Target, 7,8-dihydroneopterin aldolase from a Flavobacteriales bacterium: MAKILIENIQFFVKIGHLEVEHRVGNRIRLDVSFETDTRHAEETDELSDTVDYKAVFDVLKAQSEKPSKLIEHMARRMFDALVNGFPNASQWELKLAKLNPPVNGRVDQVSIVLKSGG

Starting design, a 68-residue minibinder with three helices: QSRDERMLERQVDEALALQEDIKQGSESKRSLRRKLRRIARKLKRLNSESSQVAVNGVEYLLEQVDRQ

Modelled complex:
């Protein structure tokens, strides 16, 4: 088993409870990891022998296009789509960060982490 | 609706209209940058949570112009 990481994925998405957030959007950062058996692909150099990280990215992008009020809701939707969409992957971890959140203070980001088996 | 809320709404409306021009390629990069920077300056004078969201959105649009 190997761990594959896709880091610093950035989307501009409709997330938040303010009406303007659903008009203009907010930037989010995603970091995702999973485990899969890569030993066959390590020998064959064939994309079909591993979990395609572009397919993982495309699932996240599709889920990001659906609005949410809460980071918890968007993150759960993304996480479930990954778990259900890739049966040969396990030990998922997803971090979703809302960047520059509109708070009355200096906060660079607010994040949630979802994990398999937690 | 306060004066600041009306200004925010006008600037957000203008930014979203420019977003369509960016997608269509119907206006020069130089013109788009100038208009978006003007919108950002006006929004930055409004000191609210909503105006900060709008500023972040305009800065994202500027990134999209630069990537064309």
């Amino acid at each position: 088993m190997a761990k594959i990481l896709i880091e610093n994925i950035q989307f501009f998405v409709k997330i938040g409870h303010l009406e303007v957030e659903h008009r203009v959007g907010n930037r989010i950062r995603l970091d995702v990891s999973f485990e899969t058996d890569t030993r066959h692909a390590e020998e064959t150099d064939e994309l079909s022998d591993t979990v395609d990280y572009k397919a993982v990215f495309d699932v996240l992008k599709a889920q990001s296009e659906k609005p949410s009020k809460l980071i918890e809701h968007m993150a759960r939707r993304m996480f479930d789509a990954l778990v259900n969409g890739f049966p040969n992957a396990s030990q998922w971890e997803l971090k979703l960060a809302k960047l520059n959140p509109p708070v009355n203070g200096r906060v660079d980001q607010v994040s949630i982490v979802l994990k398999s088996g937690g | 609706q306060s004066r600041d809320e009306r200004m925010l709404e006008r600037q957000v409306d203008e930014a979203l209209a420019l977003q369509e021009d960016i997608k269509q390629g119907s206006e020069s990069k130089r013109s788009l940058r100038r208009k978006l920077r003007r919108i950002a300056r006006k929004l930055k004078r409004l000191n609210s949570e909503s105006s900060q969201v709008a500023v972040n959105g305009v800065e994202y649009l500027l990134e999209q112009v630069d990537r064309q």

The site on the target spans a helical stretch including Val20, Glu21, Arg23 and Val24, strand residues Phe12 and Arg27, and a loop from Asn100 to Gly105. The binder's first helix meets Arg23 through Val12, Asp13 and Leu16. Its third helix sets Glu49 against Pro102, Val53 against Val20, Glu21 and Pro102, Tyr60 against Phe12, and Glu63 against Arg27.

Every structure here, and every gain or loss in binding, is a computed prediction unconfirmed by experiment. All swaps are in the binder, and each mutant is built from and compared with the best design so far.

## Positions 16, 56 and 60

What comes of changing leucine 16 to alanine, asparagine 56 to histidine and tyrosine 60 to phenylalanine? The mutant is predicted to bind far more weakly. It has no reliable placement, so its contacts are unknown. Alanine offers less surface to the target's Arg23, and phenylalanine lacks tyrosine's hydroxyl, but no one swap can be blamed.

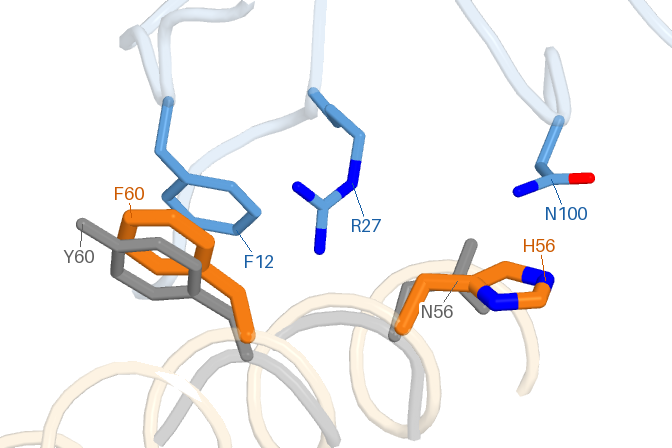
Tyrosine 60 to phenylalanine and asparagine 56 to histidine near the target's Phe12, Arg27 and Asn100, with old side chains gray, new ones orange and target residues blue. Each close-up shows one of several predicted models, with close polar atoms joined by dashes; the description keeps to bonds found in a majority of the models.

## Positions 39 and 49

What about isoleucine 39 to alanine with glutamate 49 to proline? The pair is predicted to be harmless but no help, and is not kept. Position 39 has no lasting target contact either way. Pro49 still rests on the target's Pro102 and adds Asn104, suggesting that this spot needs no negative charge.

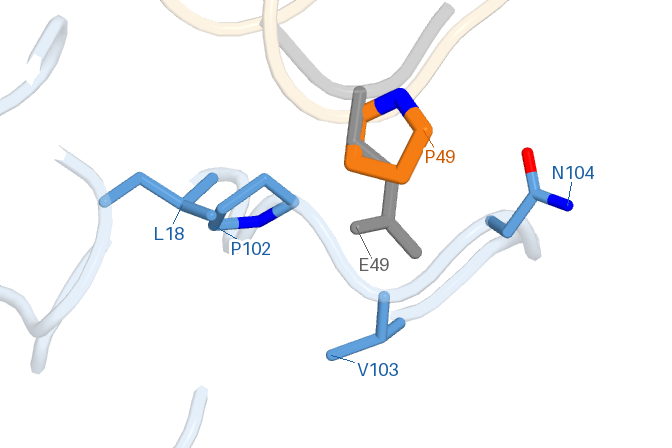
Glutamate 49 to proline beside the target's Pro102 and Asn104.

## Positions 16, 49 and 63

How do leucine 16 to phenylalanine, glutamate 49 to glutamine and glutamate 63 to lysine fare? The mutant ranks far lower, and its position on the target is uncertain. Glu63 forms a salt bridge with the target's Arg27, so a positive lysine there may replace attraction with repulsion.

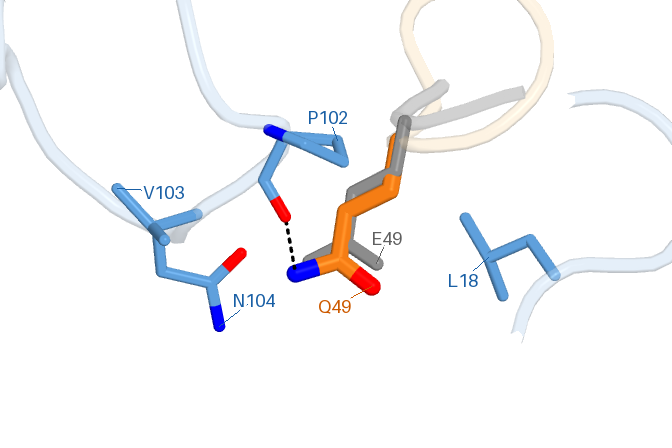
Glutamate 49 to glutamine near the target's Pro102 and Asn104.

## Positions 16 and 49

And leucine 16 to arginine with glutamate 49 to glutamine? This is expected to be a much weaker binder. Gln49 keeps the contact with the target's Pro102 and even hydrogen-bonds to its backbone, while Arg16 lies against the target's Arg23 as leucine does. Two neighbouring positive charges may be costly, though the contacts alone do not explain the drop.

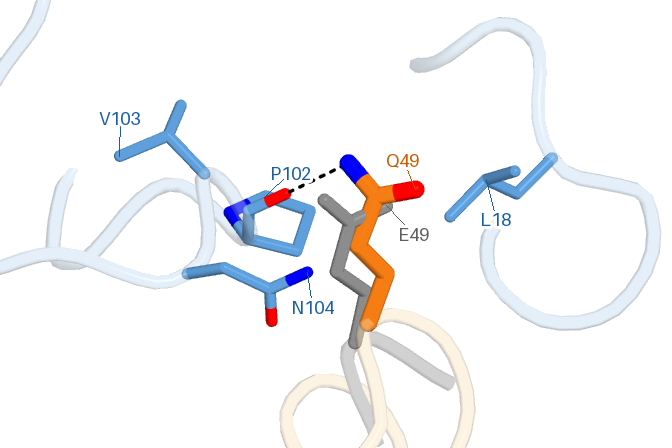
Glutamate 49 to glutamine with the target's Leu18 and Pro102 to Asn104.

## Positions 12 and 50

What if we change valine 12 to alanine and serine 50 to leucine? The swaps are predicted to weaken binding greatly, and no dependable arrangement emerges. Alanine may give up packing on the target's Arg23, while leucine may crowd Leu18 and Val20, which the small serine only grazes.

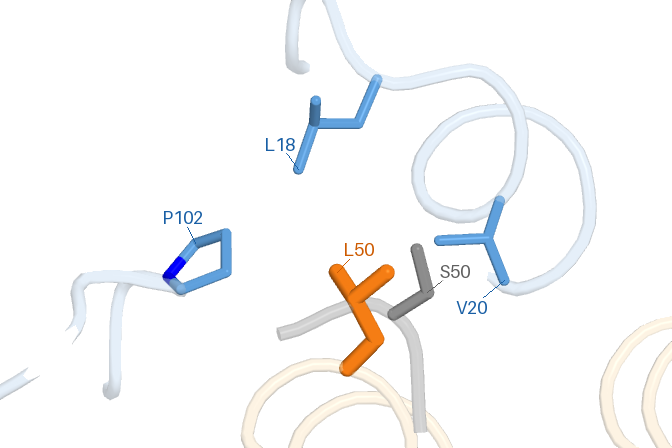
Serine 50 to leucine near the target's Leu18, Val20 and Pro102.

## Positions 13, 16 and 63

Where do aspartate 13 to asparagine, leucine 16 to valine and glutamate 63 to phenylalanine lead? The result is far inferior by the score. The model cannot place it with confidence, perhaps because both salt bridges, to the target's Arg23 and Arg27, lose their acids as position 16 shrinks.

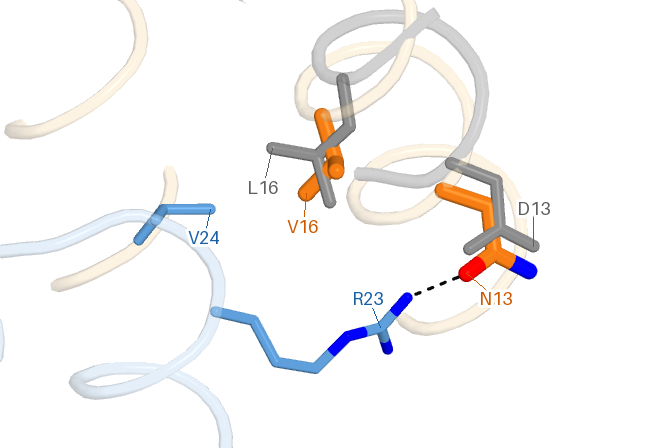
Aspartate 13 to asparagine and leucine 16 to valine beside the target's Arg23 and Val24.

## Positions 35 and 50

What do lysine 35 to arginine and serine 50 to proline do? They are predicted to be very harmful, leaving the complex poorly defined. Lys35 has no regular contact to lose. Proline cannot donate a backbone hydrogen bond, so it may distort the third helix near the target's Leu18 and Val20.

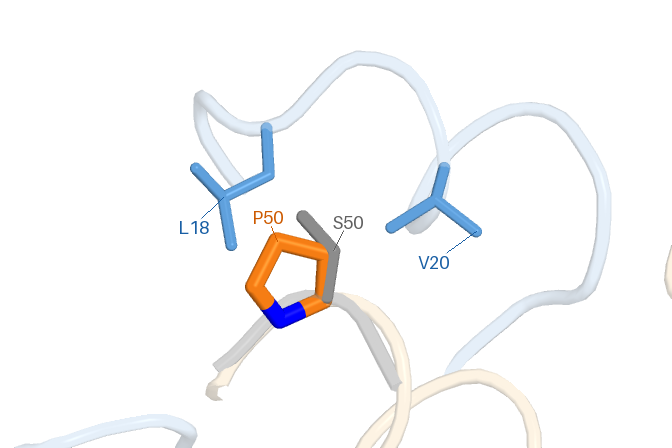
Serine 50 to proline, overlaid on the earlier design's pose, near the target's Leu18 and Val20.

## Positions 16 and 63

How about leucine 16 to isoleucine and glutamate 63 to aspartate? The mutant ranks much lower, with no trustworthy fit. Both swaps preserve chemical character, so shape may matter: isoleucine branches earlier beside the target's Arg23, and the shorter aspartate may not reach Arg27.

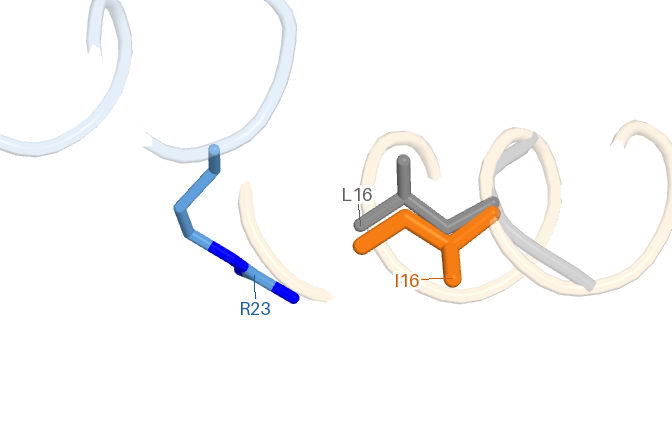
Leucine 16 to isoleucine, superimposed on the earlier design's pose, beside the target's Arg23.

## Positions 13, 49 and 63

What follows from aspartate 13 to proline, glutamate 49 to aspartate and glutamate 63 to arginine? Predicted binding weakens sharply, and the docking is unresolved. The acidic partners of the target's Arg23 and Arg27 both disappear, and proline may also disrupt the first helix.

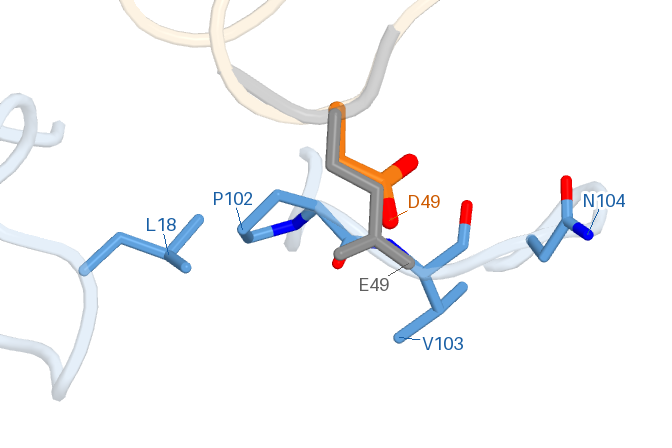
Glutamate 49 to aspartate, laid onto the earlier design's pose, near the target's Pro102 and Asn104.

## Positions 49 and 52

What happens with glutamate 49 to leucine and glutamine 52 to lysine? The pair is predicted to strengthen binding, and this mutant becomes the best design so far. Leu49 extends the packing from the target's Pro102 to Val103 and Asn104. Gln52 has no consistent contact, whereas Lys52 lies against the target's Asn100 and hydrogen-bonds to it and to the Pro101 backbone. The binder's Asn56 also gains a hydrogen bond to Asn100.

The loop plausibly welcomes a nonpolar surface against proline and valine, plus a long donor for its oxygens. The two swaps' shares cannot be separated.

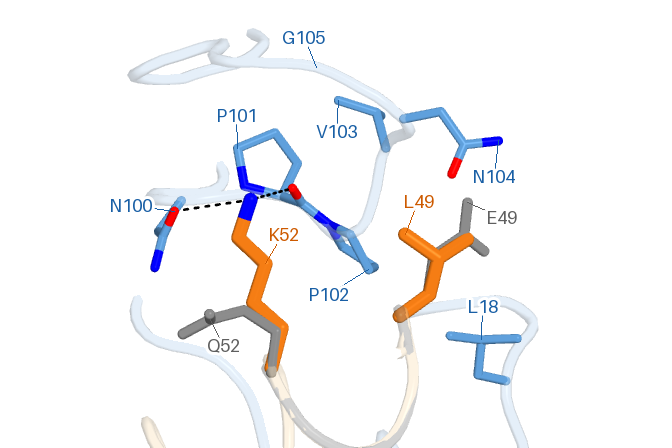
Glutamine 52 to lysine and glutamate 49 to leucine along the target's loop from Asn100 to Gly105.

## Positions 13, 50 and 54

How does that design take aspartate 13 to asparagine, serine 50 to asparagine and alanine 54 to glycine? The mutant is inferior by the score. Asn13 trades a salt bridge to the target's Arg23 for a hydrogen bond, although the binder's Glu9 gains a bridge there while nearing the target's like-charged Glu19. Asn50 touches the target's Val20 and bonds to its backbone, but Lys52 loses Asn100. Gly54 only brushes Val20 and may loosen the helix.

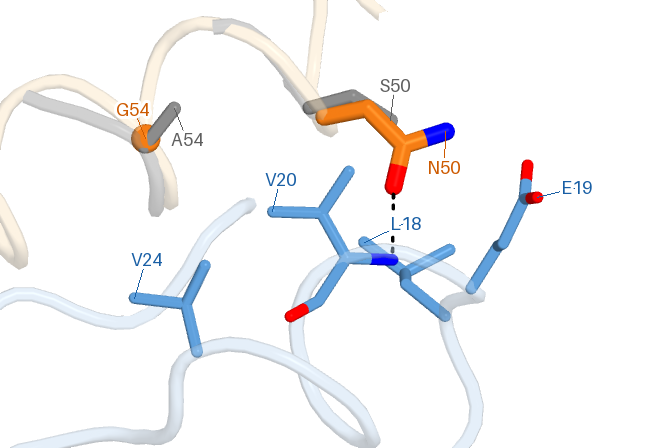
Serine 50 to asparagine and alanine 54 to glycine near the target's Val20 and Val24.

## Positions 8, 15 and 45

What of leucine 8 to phenylalanine, alanine 15 to valine and arginine 45 to proline? This is expected to be a stronger binder, and all three swaps carry forward in the best design so far. Phe8 reaches the target's Val20, which leucine does not steadily touch, likely adding nonpolar packing. The binder's Glu9 gains a salt bridge to Arg23, and its Gln19 a hydrogen bond to the Val24 backbone. Val15 and Pro45 stay off the target but could contribute through the fold.

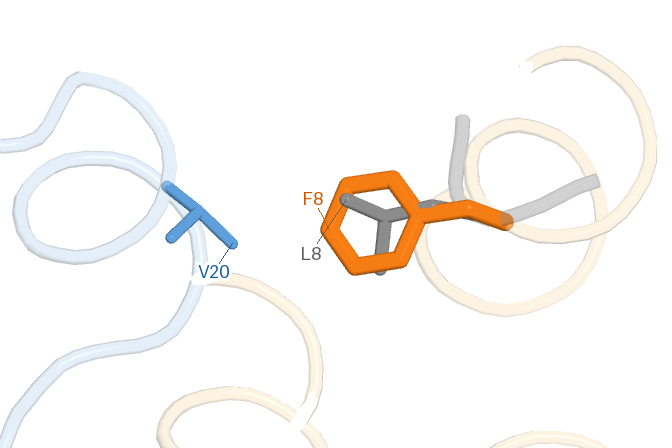
Leucine 8 to phenylalanine beside the target's Val20.

## Positions 49, 53 and 63

What comes of leucine 49 to isoleucine, valine 53 to tyrosine and glutamate 63 to tryptophan? The combination is predicted to be highly harmful and yields no credible placement. Val53 nestles against the target's Val20, Glu21 and Pro102, where a ring may not fit, and tryptophan cannot form the salt bridge to Arg27.

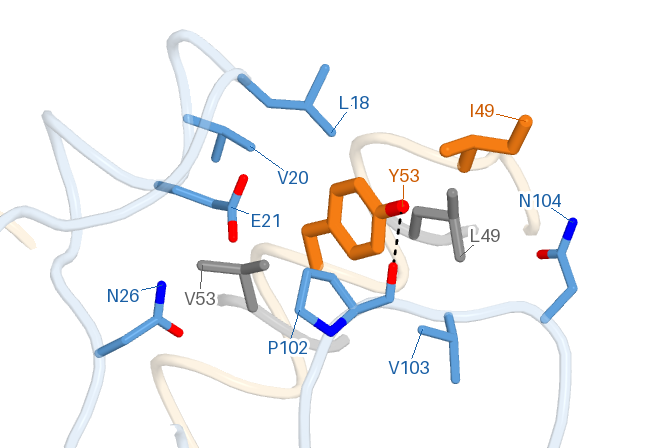
Valine 53 to tyrosine and leucine 49 to isoleucine near the target's Val20, Glu21 and Pro102.

## Positions 59 and 66

How much do glutamate 59 to histidine and aspartate 66 to alanine matter? The mutant ranks about level and is not adopted. Neither position holds a target contact before or after. The binder's Gln19 loses its bond to the target's Val24 backbone, which therefore seems dispensable.

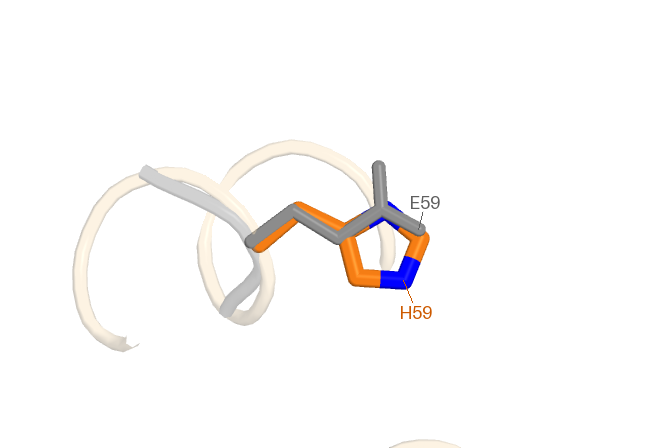
Glutamate 59 to histidine, with no target residue close enough to draw.

## Positions 15 and 52

And valine 15 to arginine with lysine 52 to arginine? These swaps are predicted to weaken binding. Arg15 gains contact with the target's Val24. However, Lys52 in the best design so far bonds to the target's backbone at Pro101 and Gly105, and Arg52 bonds at Val103 instead. The binder's Asn56 and Gln19 also lose their backbone bonds. Arginine's broader tip may suit the loop less well, despite the same charge.

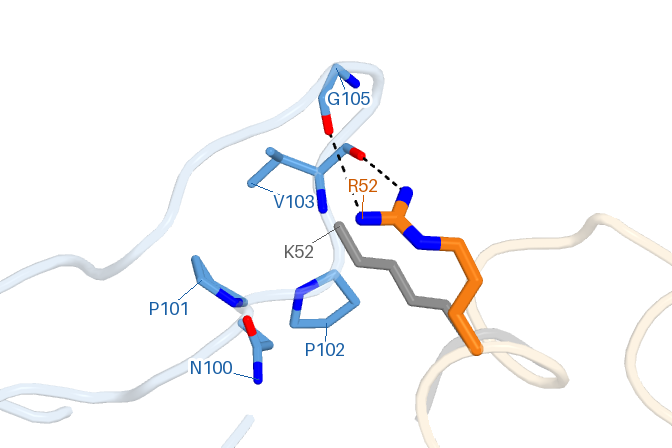
Lysine 52 to arginine near the target's Pro101, Val103 and Gly105.

## Positions 9, 53 and 60

What if we change glutamate 9 to leucine, valine 53 to phenylalanine and tyrosine 60 to histidine? A far weaker binder is expected, with no settled orientation. Leucine cannot pair with the charge of the target's Arg23, a ring at 53 may again be too bulky, and histidine offers Phe12 and Arg27 less surface than tyrosine.

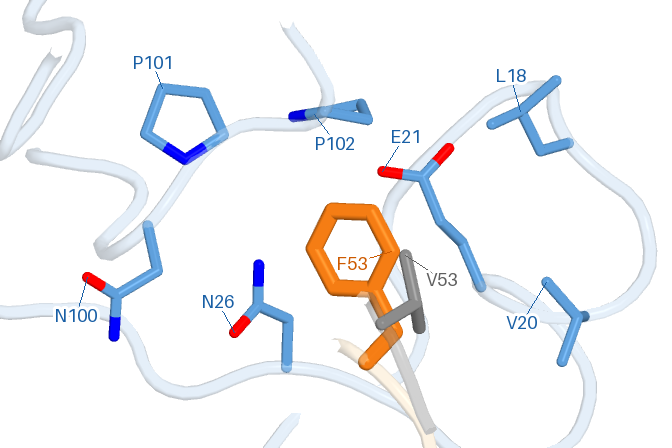
Valine 53 to phenylalanine among the target's Val20, Glu21 and Pro102.

## Positions 9, 13 and 49

How do glutamate 9 to glutamine, aspartate 13 to asparagine and leucine 49 to arginine fare? They are predicted to be roughly neutral, and the best design so far stands. Both salt bridges to the target's Arg23 become hydrogen bonds, and the binder's Gln19 loses its bond. Arg49 keeps leucine's contacts, probably through its long carbon chain, and adds the target's Leu18, while the binder's Val12 gains Val20. Gains may be offsetting losses.

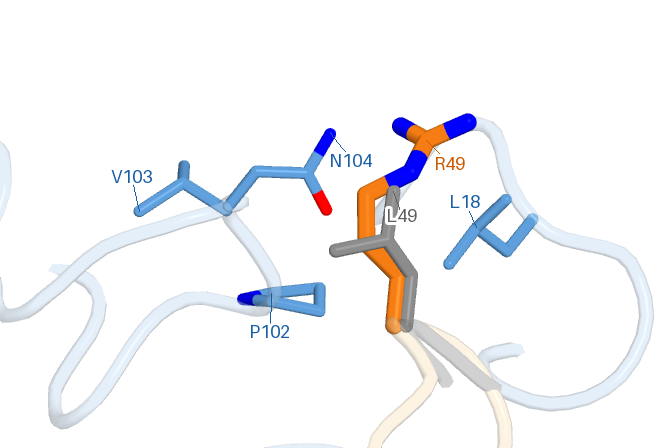
Leucine 49 to arginine beside the target's Leu18 and Pro102 to Asn104.

## Positions 8, 52 and 63

What results from phenylalanine 8 to leucine, lysine 52 to aspartate and glutamate 63 to lysine? The mutant is greatly inferior by the score. Leu8 lets go of the target's Val20, the short, acidic Asp52 loses both backbone bonds, and Lys63 brings a like charge close to Arg27. The binder's Leu49 also slips off Asn104. New packing by its Val12 and Ser50 apparently cannot compensate.

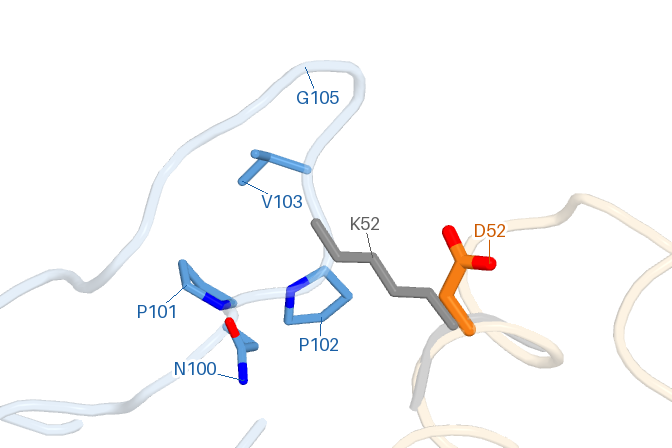
Lysine 52 to aspartate near the target's Pro101 and Gly105.

## Positions 49 and 56

What about leucine 49 to tryptophan with asparagine 56 to glutamine? The mutant ranks far lower. Trp49 touches the same three target residues as leucine, and Gln56 packs against and bonds to the target's Asn100, replacing asparagine's backbone bond. The binder's Lys52 loses its bond to Pro101, and Gln19 its bond to Val24. Larger side chains may shift the fit, but the contacts only partly explain so large a fall.

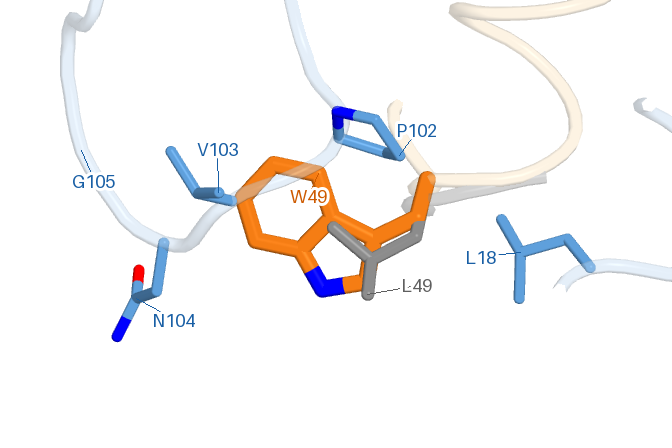
Leucine 49 to tryptophan against the target's Pro102, Val103 and Asn104.

## What the target wants

The best design overall carries leucine 8 to phenylalanine, alanine 15 to valine, arginine 45 to proline, glutamate 49 to leucine and glutamine 52 to lysine. It ranks far higher than the start, with a confidently predicted interface.

Its sequence is: QSRDERMFERQVDEVLALQEDIKQGSESKRSLRRKLRRIARKLKPLNSLSSKVAVNGVEYLLEQVDRQ

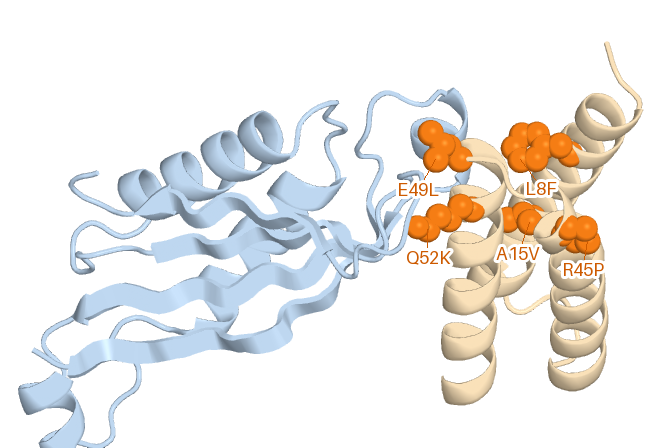
The final complex, with the target pale blue, the binder pale orange and side chains that differ from the start as orange spheres.

No swap is tested alone, so these preferences are inferred. Along the target's loop, the predictions favor leucine at binder position 49 for packing on Pro102 to Asn104, though arginine appears tolerable. They also favor Lys52 and Asn56 for hydrogen bonds to the loop's backbone. Further along the third helix, they favor Tyr60 against the target's Phe12 and Arg27, and Glu63 paired with Arg27.

Around the target's Val20, they favor the binder's Phe8 and a compact Val53. Around the target's Arg23, they favor Val12 for packing and polar partners at 9 and 13, either acids or, in one mutant, amides.

The predictions argue against replacing the binder's Leu16 or Glu63, since every mutant that does so ranks far lower. They also discourage rings at 53, replacing the small Ser50, arginine or aspartate at 52, and enlarging 49 and 56 together.